Client: How can a nanobody grip a site that mixes greasy side chains with charges of both signs? The protein is an MIP18 family-like domain-containing protein from the Patescibacteria group.

Target: MMTKQQVWDKLRKVIDPELKINIVDLGLVYKVTVGKKIHILMTLTSPGCPLAGMFEALVKHALKQLPRIDVDRDVQIELTFDPPWTSDMMSEAAKAELGF

Starting nanobody: QVQLVESGGGLVQAGGSLRLSCAASGRTSGIIAEGWFRQAPGKEREFVAAIFWSDGDPYYADSVKGRFTISRDNAKNTVYLQMNSLKPEDTAVYYCAALAQDIDNTGNPRAYAYWGQGTQVTVSS

Backbone model:
Amino acid sequence: MMTKQQVWDKLRKVIDPELKINIVDLGLVYKVTVGKKIHILMTLTSPGCPLAGMFEALVKHALKQLPRIDVDRDVQIELTFDPPWTSDMMSEAAKAELGF
Amino acid sequence: QVQLVESGGGLVQAGGSLRLSCAASGRTSGIIAEGWFRQAPGKEREFVAAIFWSDGDPYYADSVKGRFTISRDNAKNTVYLQMNSLKPEDTAVYYCAALAQDIDNTGNPRAYAYWGQGTQVTVSS
């Protein structure tokens, strides 16, 4: 029922509270896999940030808007820093917004 | 601006309970989620729990699931963290946080984070 594109569209609504740009345009979402579970491989702009759990909550809440989903059962969020995030991973629009 | 004031911290024996409160004041109409973080000495601040304004759904860190409950009293503009079965490793400064969102002049959503000053929780063995 759910498509990869529907997941990406919901992730674009998740805004980084410090940079104020959505996490997809920031390049924080490395991979989305849709199978029995939705698997999201993502990063943060720096390791050890307390926002890790906040981003997981924001992502799960955004995906709760998908029909017939149980985000605790059906969504797996994996946080990685390999490769580490760099500003080159941002979209051109996000780079322009932040002055890169 | 949003101001957040935590209360309810203190010293408690292992196995005991505490309830933290976070009162929000100021321009609270844009808040979409509220939550709790904690920081033990020498460690990084970590997520504990969050609750979303729109549907009241809670989200918990794995380390506190089943022991902690987050709730919100809309009339009092206050978020609570009920902490049960406390362990020495729960010892930390607990911070309330709020996420607010608005729409910029191009129609794009923006989010803001506000933090409280923190309240100490000490769990003795």

Consultant: It has to cover nonpolar surface without stranding charges away from water. The target's helices present Met54, Ala57 and Leu58 along with Lys60, His61, Lys64, Asp72 and Glu97, while its loops offer Ile15, Pro17, Lys20 and Leu51. All structures and effects here are computed, not measured, and come from comparing predicted interfaces. Numbering is sequential along each chain, with no antibody scheme. Each step makes swaps in the template, the best nanobody so far.

Client: Take Tyr59Met. This CDR2 tyrosine lies against target Ala57, Lys60 and His61.

Consultant: The predicted effect is negative. Methionine touches only Ala57, and some CDR3 contacts with target Ile15 and Lys20 disappear. A thin, flexible chain probably cannot cover the helix as a broad ring does.

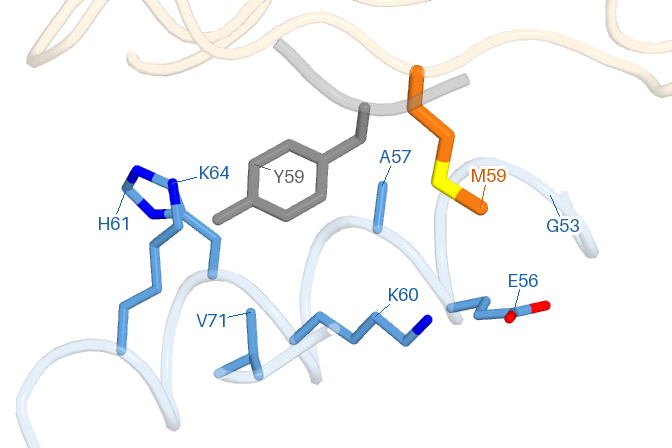
Tyr59Met near target Ala57, Lys60 and His61, with the old side chain gray, the new one orange and target residues blue. The close-ups each come from a single predicted structure, whose polar contacts are dashed; the description keeps to bonds found in a majority of the models.

Client: What about Tyr112Gln, in CDR3? The tyrosine rests on target Lys20.

Consultant: That is predicted to be neutral, so the template stays. Glutamine hydrogen-bonds to Lys20, apparently a fair exchange for the ring's packing.

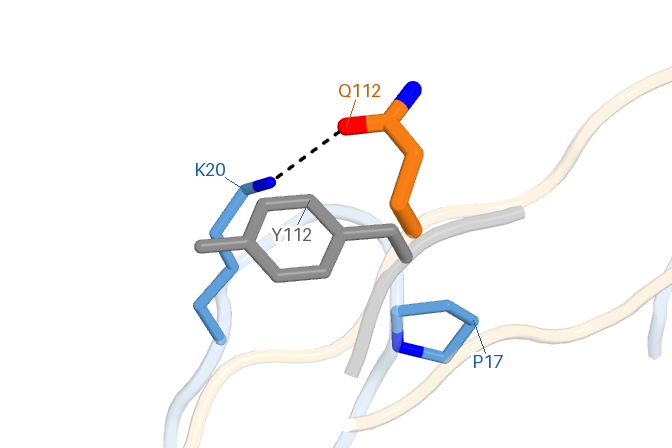
Tyr112Gln with target Pro17 and Lys20.

Client: And Asp55Lys/Tyr59Asp/Leu99Ile/Pro109Phe? On the target, Asp55 hydrogen-bonds to His61, Tyr59 covers the helix, Leu99 meets Pro17, Met54 and Leu58, and Pro109 touches Ile15.

Consultant: The set is predicted to be deleterious. Ile99 and Phe109 keep the same partners, but Lys55 only grazes His61. Asp59 forms a salt bridge with Lys60 while losing His61, and binder Asp57 lets go of Lys64. The cost may lie in CDR2, though no swap is isolated.

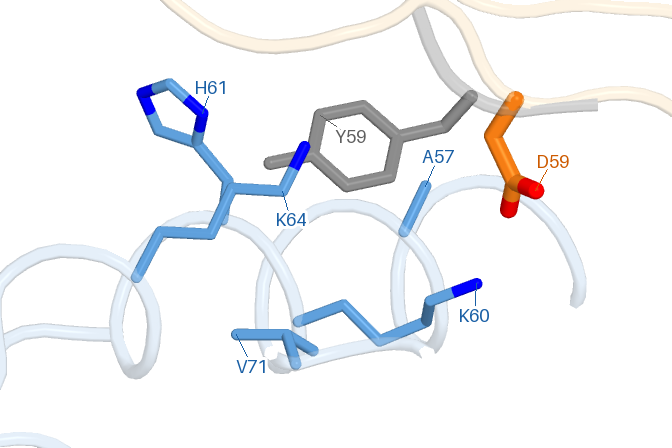
Tyr59Asp with target Ala57, Lys60, His61 and Lys64.

Client: How does Asp57Tyr/Ala113Leu fare? Asp57 in CDR2 has a salt bridge with target Lys64, and Ala113 in CDR3 just brushes Pro17.

Consultant: Here the predicted effect is positive, and this becomes the template. Tyr57 lies against Lys64 and hydrogen-bonds to target Asp72, while Leu113 reaches Pro17, Leu51 and Met54. Binder Tyr59 gains a hydrogen bond to the backbone of His61, and the backbone of Ala111 gains one to Lys20, although framework contacts with target Pro50 are lost. Both larger side chains plausibly bury more surface, but the credit belongs to the pair.

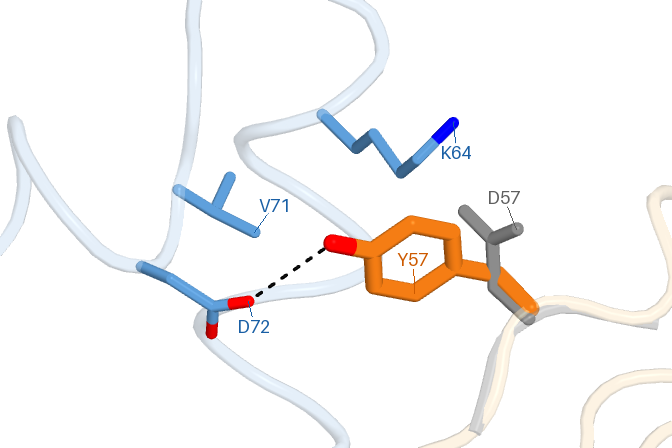
Asp57Tyr with target Lys64, Val71 and Asp72.

Client: What comes of Ala111Tyr/Leu113Ile? Ala111 sits against target Ile15 and Pro17, and Leu113 spans Pro17, Leu51 and Met54.

Consultant: Together they are predicted to be deleterious. Tyr111 finds no new partner, Ile113 retains only Leu51, and binder Tyr112 leaves Lys20. Isoleucine branches closer to the backbone and may fit this patch poorly, or the added ring may shift the loop.

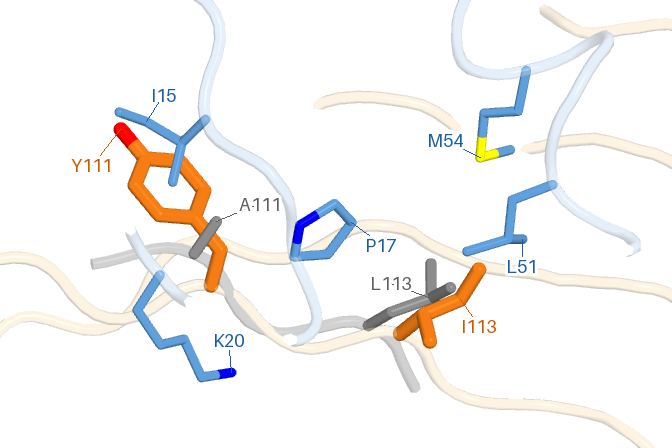
Ala111Tyr/Leu113Ile with target Ile15, Pro17, Lys20, Leu51 and Met54.

Client: Consider Tyr57Arg. The tyrosine contacts target Lys64 and Asp72.

Consultant: The predicted effect is strongly negative. Arginine makes a salt bridge with Asp72, but the packing against Lys64 goes, as does the hydrogen bond from binder Tyr59 to His61. With opposite charges nearby, a neutral ring probably suits this spot better: it can lie along the lysine's carbon chain and offer its hydroxyl to the aspartate.

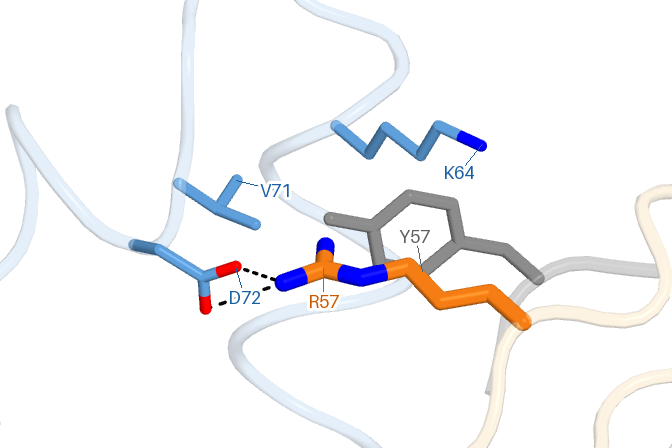
Tyr57Arg with target Lys64, Val71 and Asp72.

Client: Then Ser54Ala/Tyr59Asp/Tyr112Phe/Leu113Met? Ser54 in CDR2 and Tyr59 both hydrogen-bond to target His61, Tyr112 touches Lys20, and Leu113 covers its nonpolar patch.

Consultant: This combination is predicted to be deleterious. Ala54 has no stable partner, Asp59 again gives up His61 while pairing with Lys60, and Met113 keeps only Pro17. Phe112 stays on Lys20. Binder Asp55 and Tyr57 pick up His61, seemingly too little to offset the lost coverage.

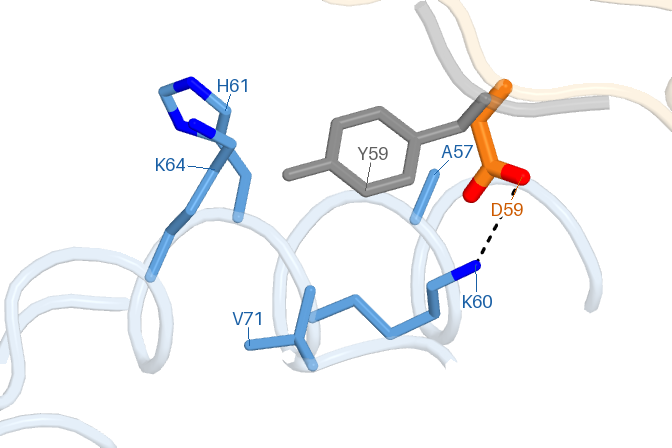
Tyr59Asp with target Ala57, Lys60 and His61.

Client: What happens with Phe52Lys/Ala111Lys? Phe52 in CDR2 nestles against target Ala57, Leu58 and His61, and Ala111 against Ile15 and Pro17.

Consultant: They are predicted to be severely deleterious. No reliable binding arrangement emerges, so there are no new contacts to read. Both swaps put charge against largely nonpolar surface, where shedding water is likely to be costly.

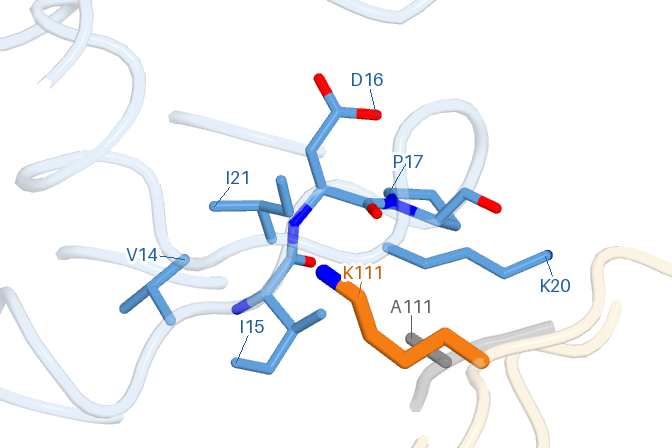
Ala111Lys, with the variant laid onto the earlier design's pose, near target Ile15, Pro17 and Lys20.

Client: And Tyr112Phe alone, where the tyrosine leans on target Lys20?

Consultant: The predicted effect is negligible, and the template is unchanged. Phenylalanine makes the same contact, suggesting that the hydroxyl contributes little.

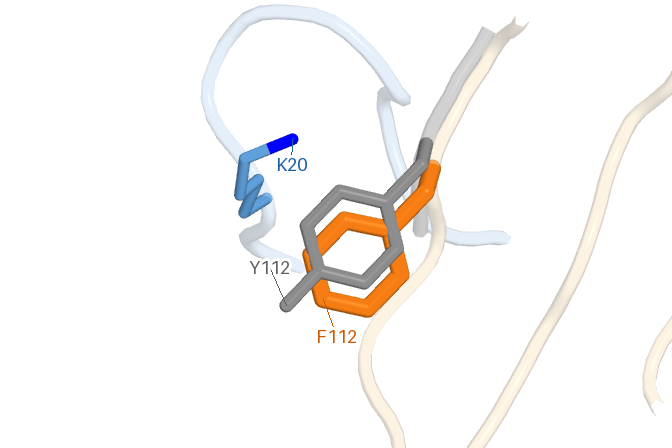
Tyr112Phe beside target Lys20.

Client: How about Arg110Ile? In this template, that CDR3 arginine only skims target Ile15.

Consultant: It is predicted to be neutral and is not adopted. Isoleucine settles against Lys20, but a new contact need not bring a net gain.

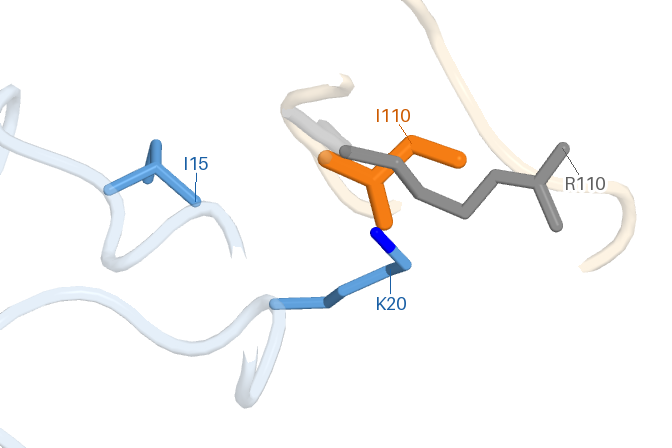
Arg110Ile with target Ile15 and Lys20.

Client: Take Phe52Tyr/Tyr57Gly. Phe52 contacts target Ala57, Leu58 and His61, while Tyr57 holds Lys64 and Asp72.

Consultant: The predicted effect is negative by a wide margin. Tyr52 keeps its neighbours and adds hydrogen bonds to the backbone of Ala57 and Leu58. Gly57 has no lasting contact, however, and binder Ser54 and Tyr59 both lose His61. Removing the ring at 57 is a likely cause, though the hydroxyl at 52 could also disturb the fit.

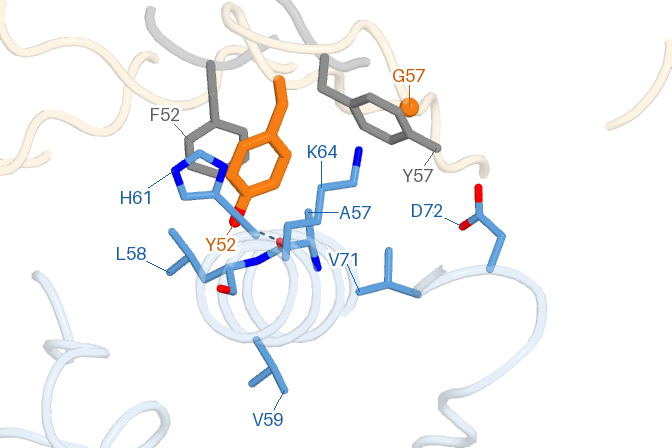
Phe52Tyr/Tyr57Gly with target Ala57, Leu58, His61, Lys64 and Asp72.

Client: What of Phe52Tyr/Tyr57Asp/Tyr59Phe/Ala111Trp? The CDR2 rings cover the target helix from Ala57 to Lys64, and Ala111 meets Ile15 and Pro17.

Consultant: That set is predicted to be highly deleterious, and the model cannot place the nanobody with confidence. Tryptophan may crowd the alanine's spot while CDR2 loses its fit, but there are no contacts to test that idea.

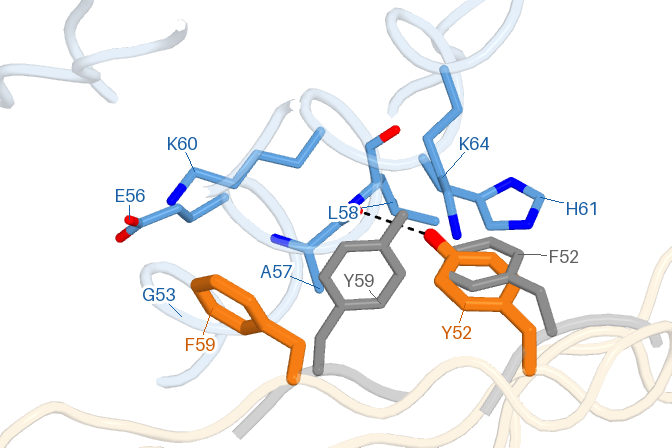
Tyr59Phe and Phe52Tyr with target Ala57, Leu58, Lys60 and His61.

Client: And Ile32His/Asn108Arg/Arg110Ile/Tyr112Phe? Ile32 in CDR1 and Asn108 in CDR3 have no regular partners, Arg110 skims target Ile15, and Tyr112 touches Lys20.

Consultant: These are predicted to be beneficial, and all enter the template. Arg108 lies against target Glu97, forms a salt bridge with it and hydrogen-bonds to the backbone of Lys20. His32 lightly touches Leu58 and His61, while Ile110 and Phe112 rest on Lys20. Binder Asp104 comes near Glu97, a potential repulsion. Since the swaps at 110 and 112 are each neutral alone, Arg108 is a plausible contributor, but it is not isolated.

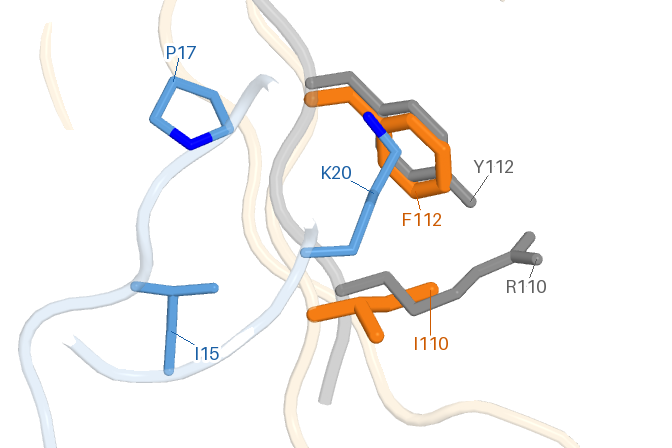
Tyr112Phe and Arg110Ile with target Ile15, Pro17 and Lys20.

Client: What does Phe52Thr do? The ring still sits against target Ala57, Leu58 and His61.

Consultant: Its predicted effect is sharply negative. Threonine touches and hydrogen-bonds to His61 but reaches neither Ala57 nor Leu58. Binder Leu99 also loses Leu58, and Leu113 loses Met54. Phenylalanine's nonpolar bulk seems to support the surrounding packing, which a hydrogen bond does not replace.

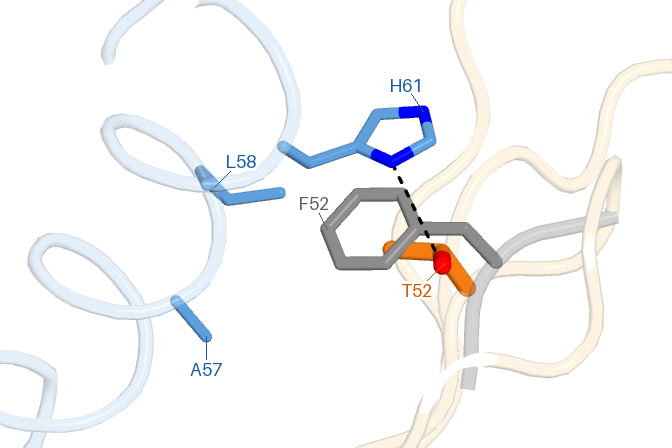
Phe52Thr with target Ala57, Leu58 and His61.

Client: Consider Pro109Tyr/Ala111Asp. Both original residues touch target Ile15, and Ala111 also contacts Pro17 and, through its backbone, Lys20.

Consultant: The pair is predicted to be deleterious. Tyr109 makes no consistent contact, and Asp111 only grazes those target residues. A carboxylate probably suits this greasy spot poorly, and losing proline may loosen the loop.

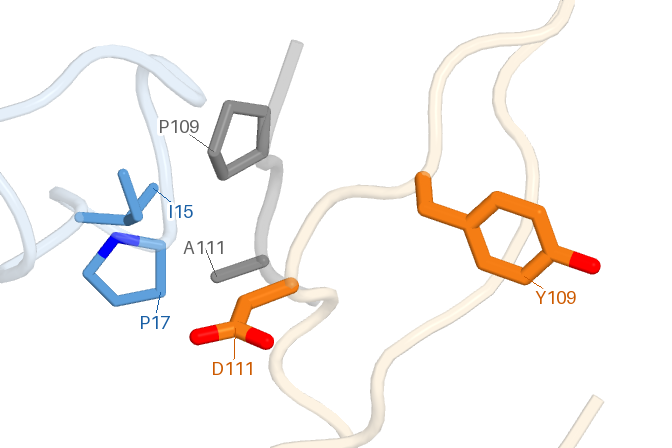
Pro109Tyr/Ala111Asp with target Ile15 and Pro17.

Client: How about Arg108Ile/Phe112Ile? Arg108 engages target Glu97 and the backbone of Lys20, and Phe112 leans on Lys20.

Consultant: For these, the predicted effect is negative. Ile108 has no stable partner, Ile112 hardly reaches Lys20, and binder Ile110 loses it too. This fits a useful role for the arginine, although both swaps may share the cost.

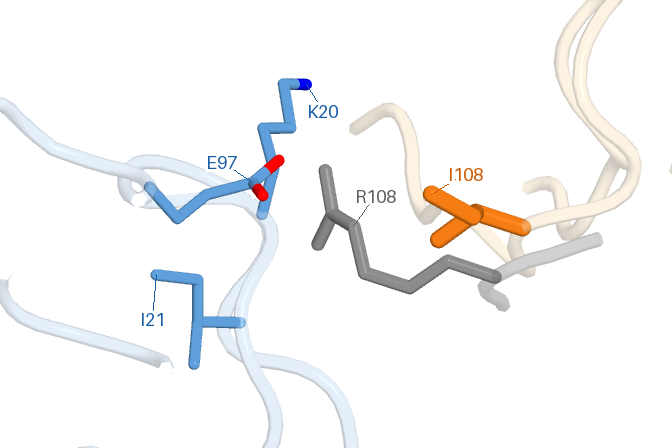
Arg108Ile with target Lys20, Ile21 and Glu97.

Client: And Pro58Thr? This CDR2 proline makes no steady contact with the target.

Consultant: It is predicted to be beneficial and is carried forward. Threonine makes no steady contact either, so direct contacts do not explain the gain. Nearby, binder Asp55 hydrogen-bonds to His61, and Tyr57 adds Lys60 and His61. Asp104 moves away from Glu97, though Tyr59 loses its packing with His61 and Leu113 loses Met54. Releasing proline's backbone constraint may let CDR2 settle differently.

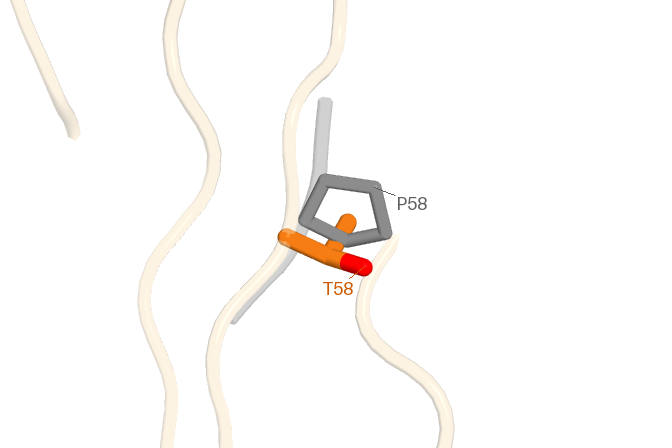
Pro58Thr, with no target residue close enough to be drawn.

Client: Which design comes out best overall?

Consultant: That one, carrying Ile32His/Asp57Tyr/Pro58Thr/Asn108Arg/Arg110Ile/Tyr112Phe/Ala113Leu. It is predicted to be far better than the start, with a confidently modelled interface, though real binding remains unknown.

Final nanobody: QVQLVESGGGLVQAGGSLRLSCAASGRTSGIHAEGWFRQAPGKEREFVAAIFWSDGYTYYADSVKGRFTISRDNAKNTVYLQMNSLKPEDTAVYYCAALAQDIDNTGRPIAFLYWGQGTQVTVSS

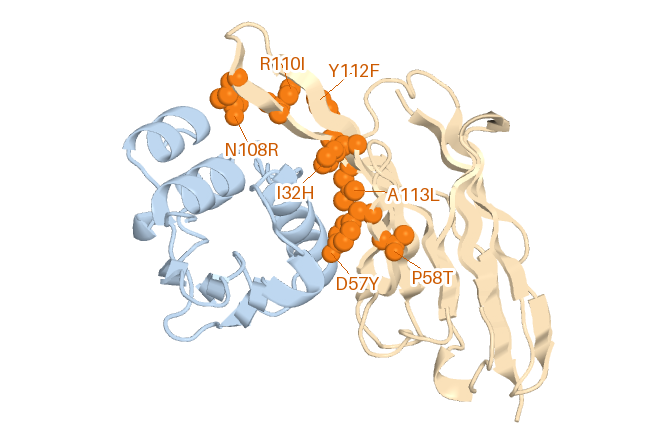
The final complex, with the target pale blue, the binder pale orange and side chains that differ from the start as orange spheres.

Client: So what does this target want from a binder?

Consultant: The predictions favor aromatic coverage of its helix: binder Phe52 against Ala57, Leu58 and His61, Tyr57 between Lys64 and Asp72, and Tyr59 over Ala57 and Lys60. Beside them, threonine is preferred to proline at 58.

In CDR3, they favor nonpolar side chains on the target's loops, with Leu113 at Pro17 and Leu51, Leu99 at Pro17, and Pro109 and a small Ala111 at Ile15. Arg108 supplies a complementary charge for Glu97, although much of the CDR3 evidence comes from combined swaps. Framework Phe37, Phe47 and Trp115 add cover around target Leu51 and Met54. Positions 110 and 112, beside Lys20, tolerate some variety.

The predictions argue against a small polar or charged residue at 52, bulk or charge at 111, and giving up the ring at 57 or 59, even for a salt bridge.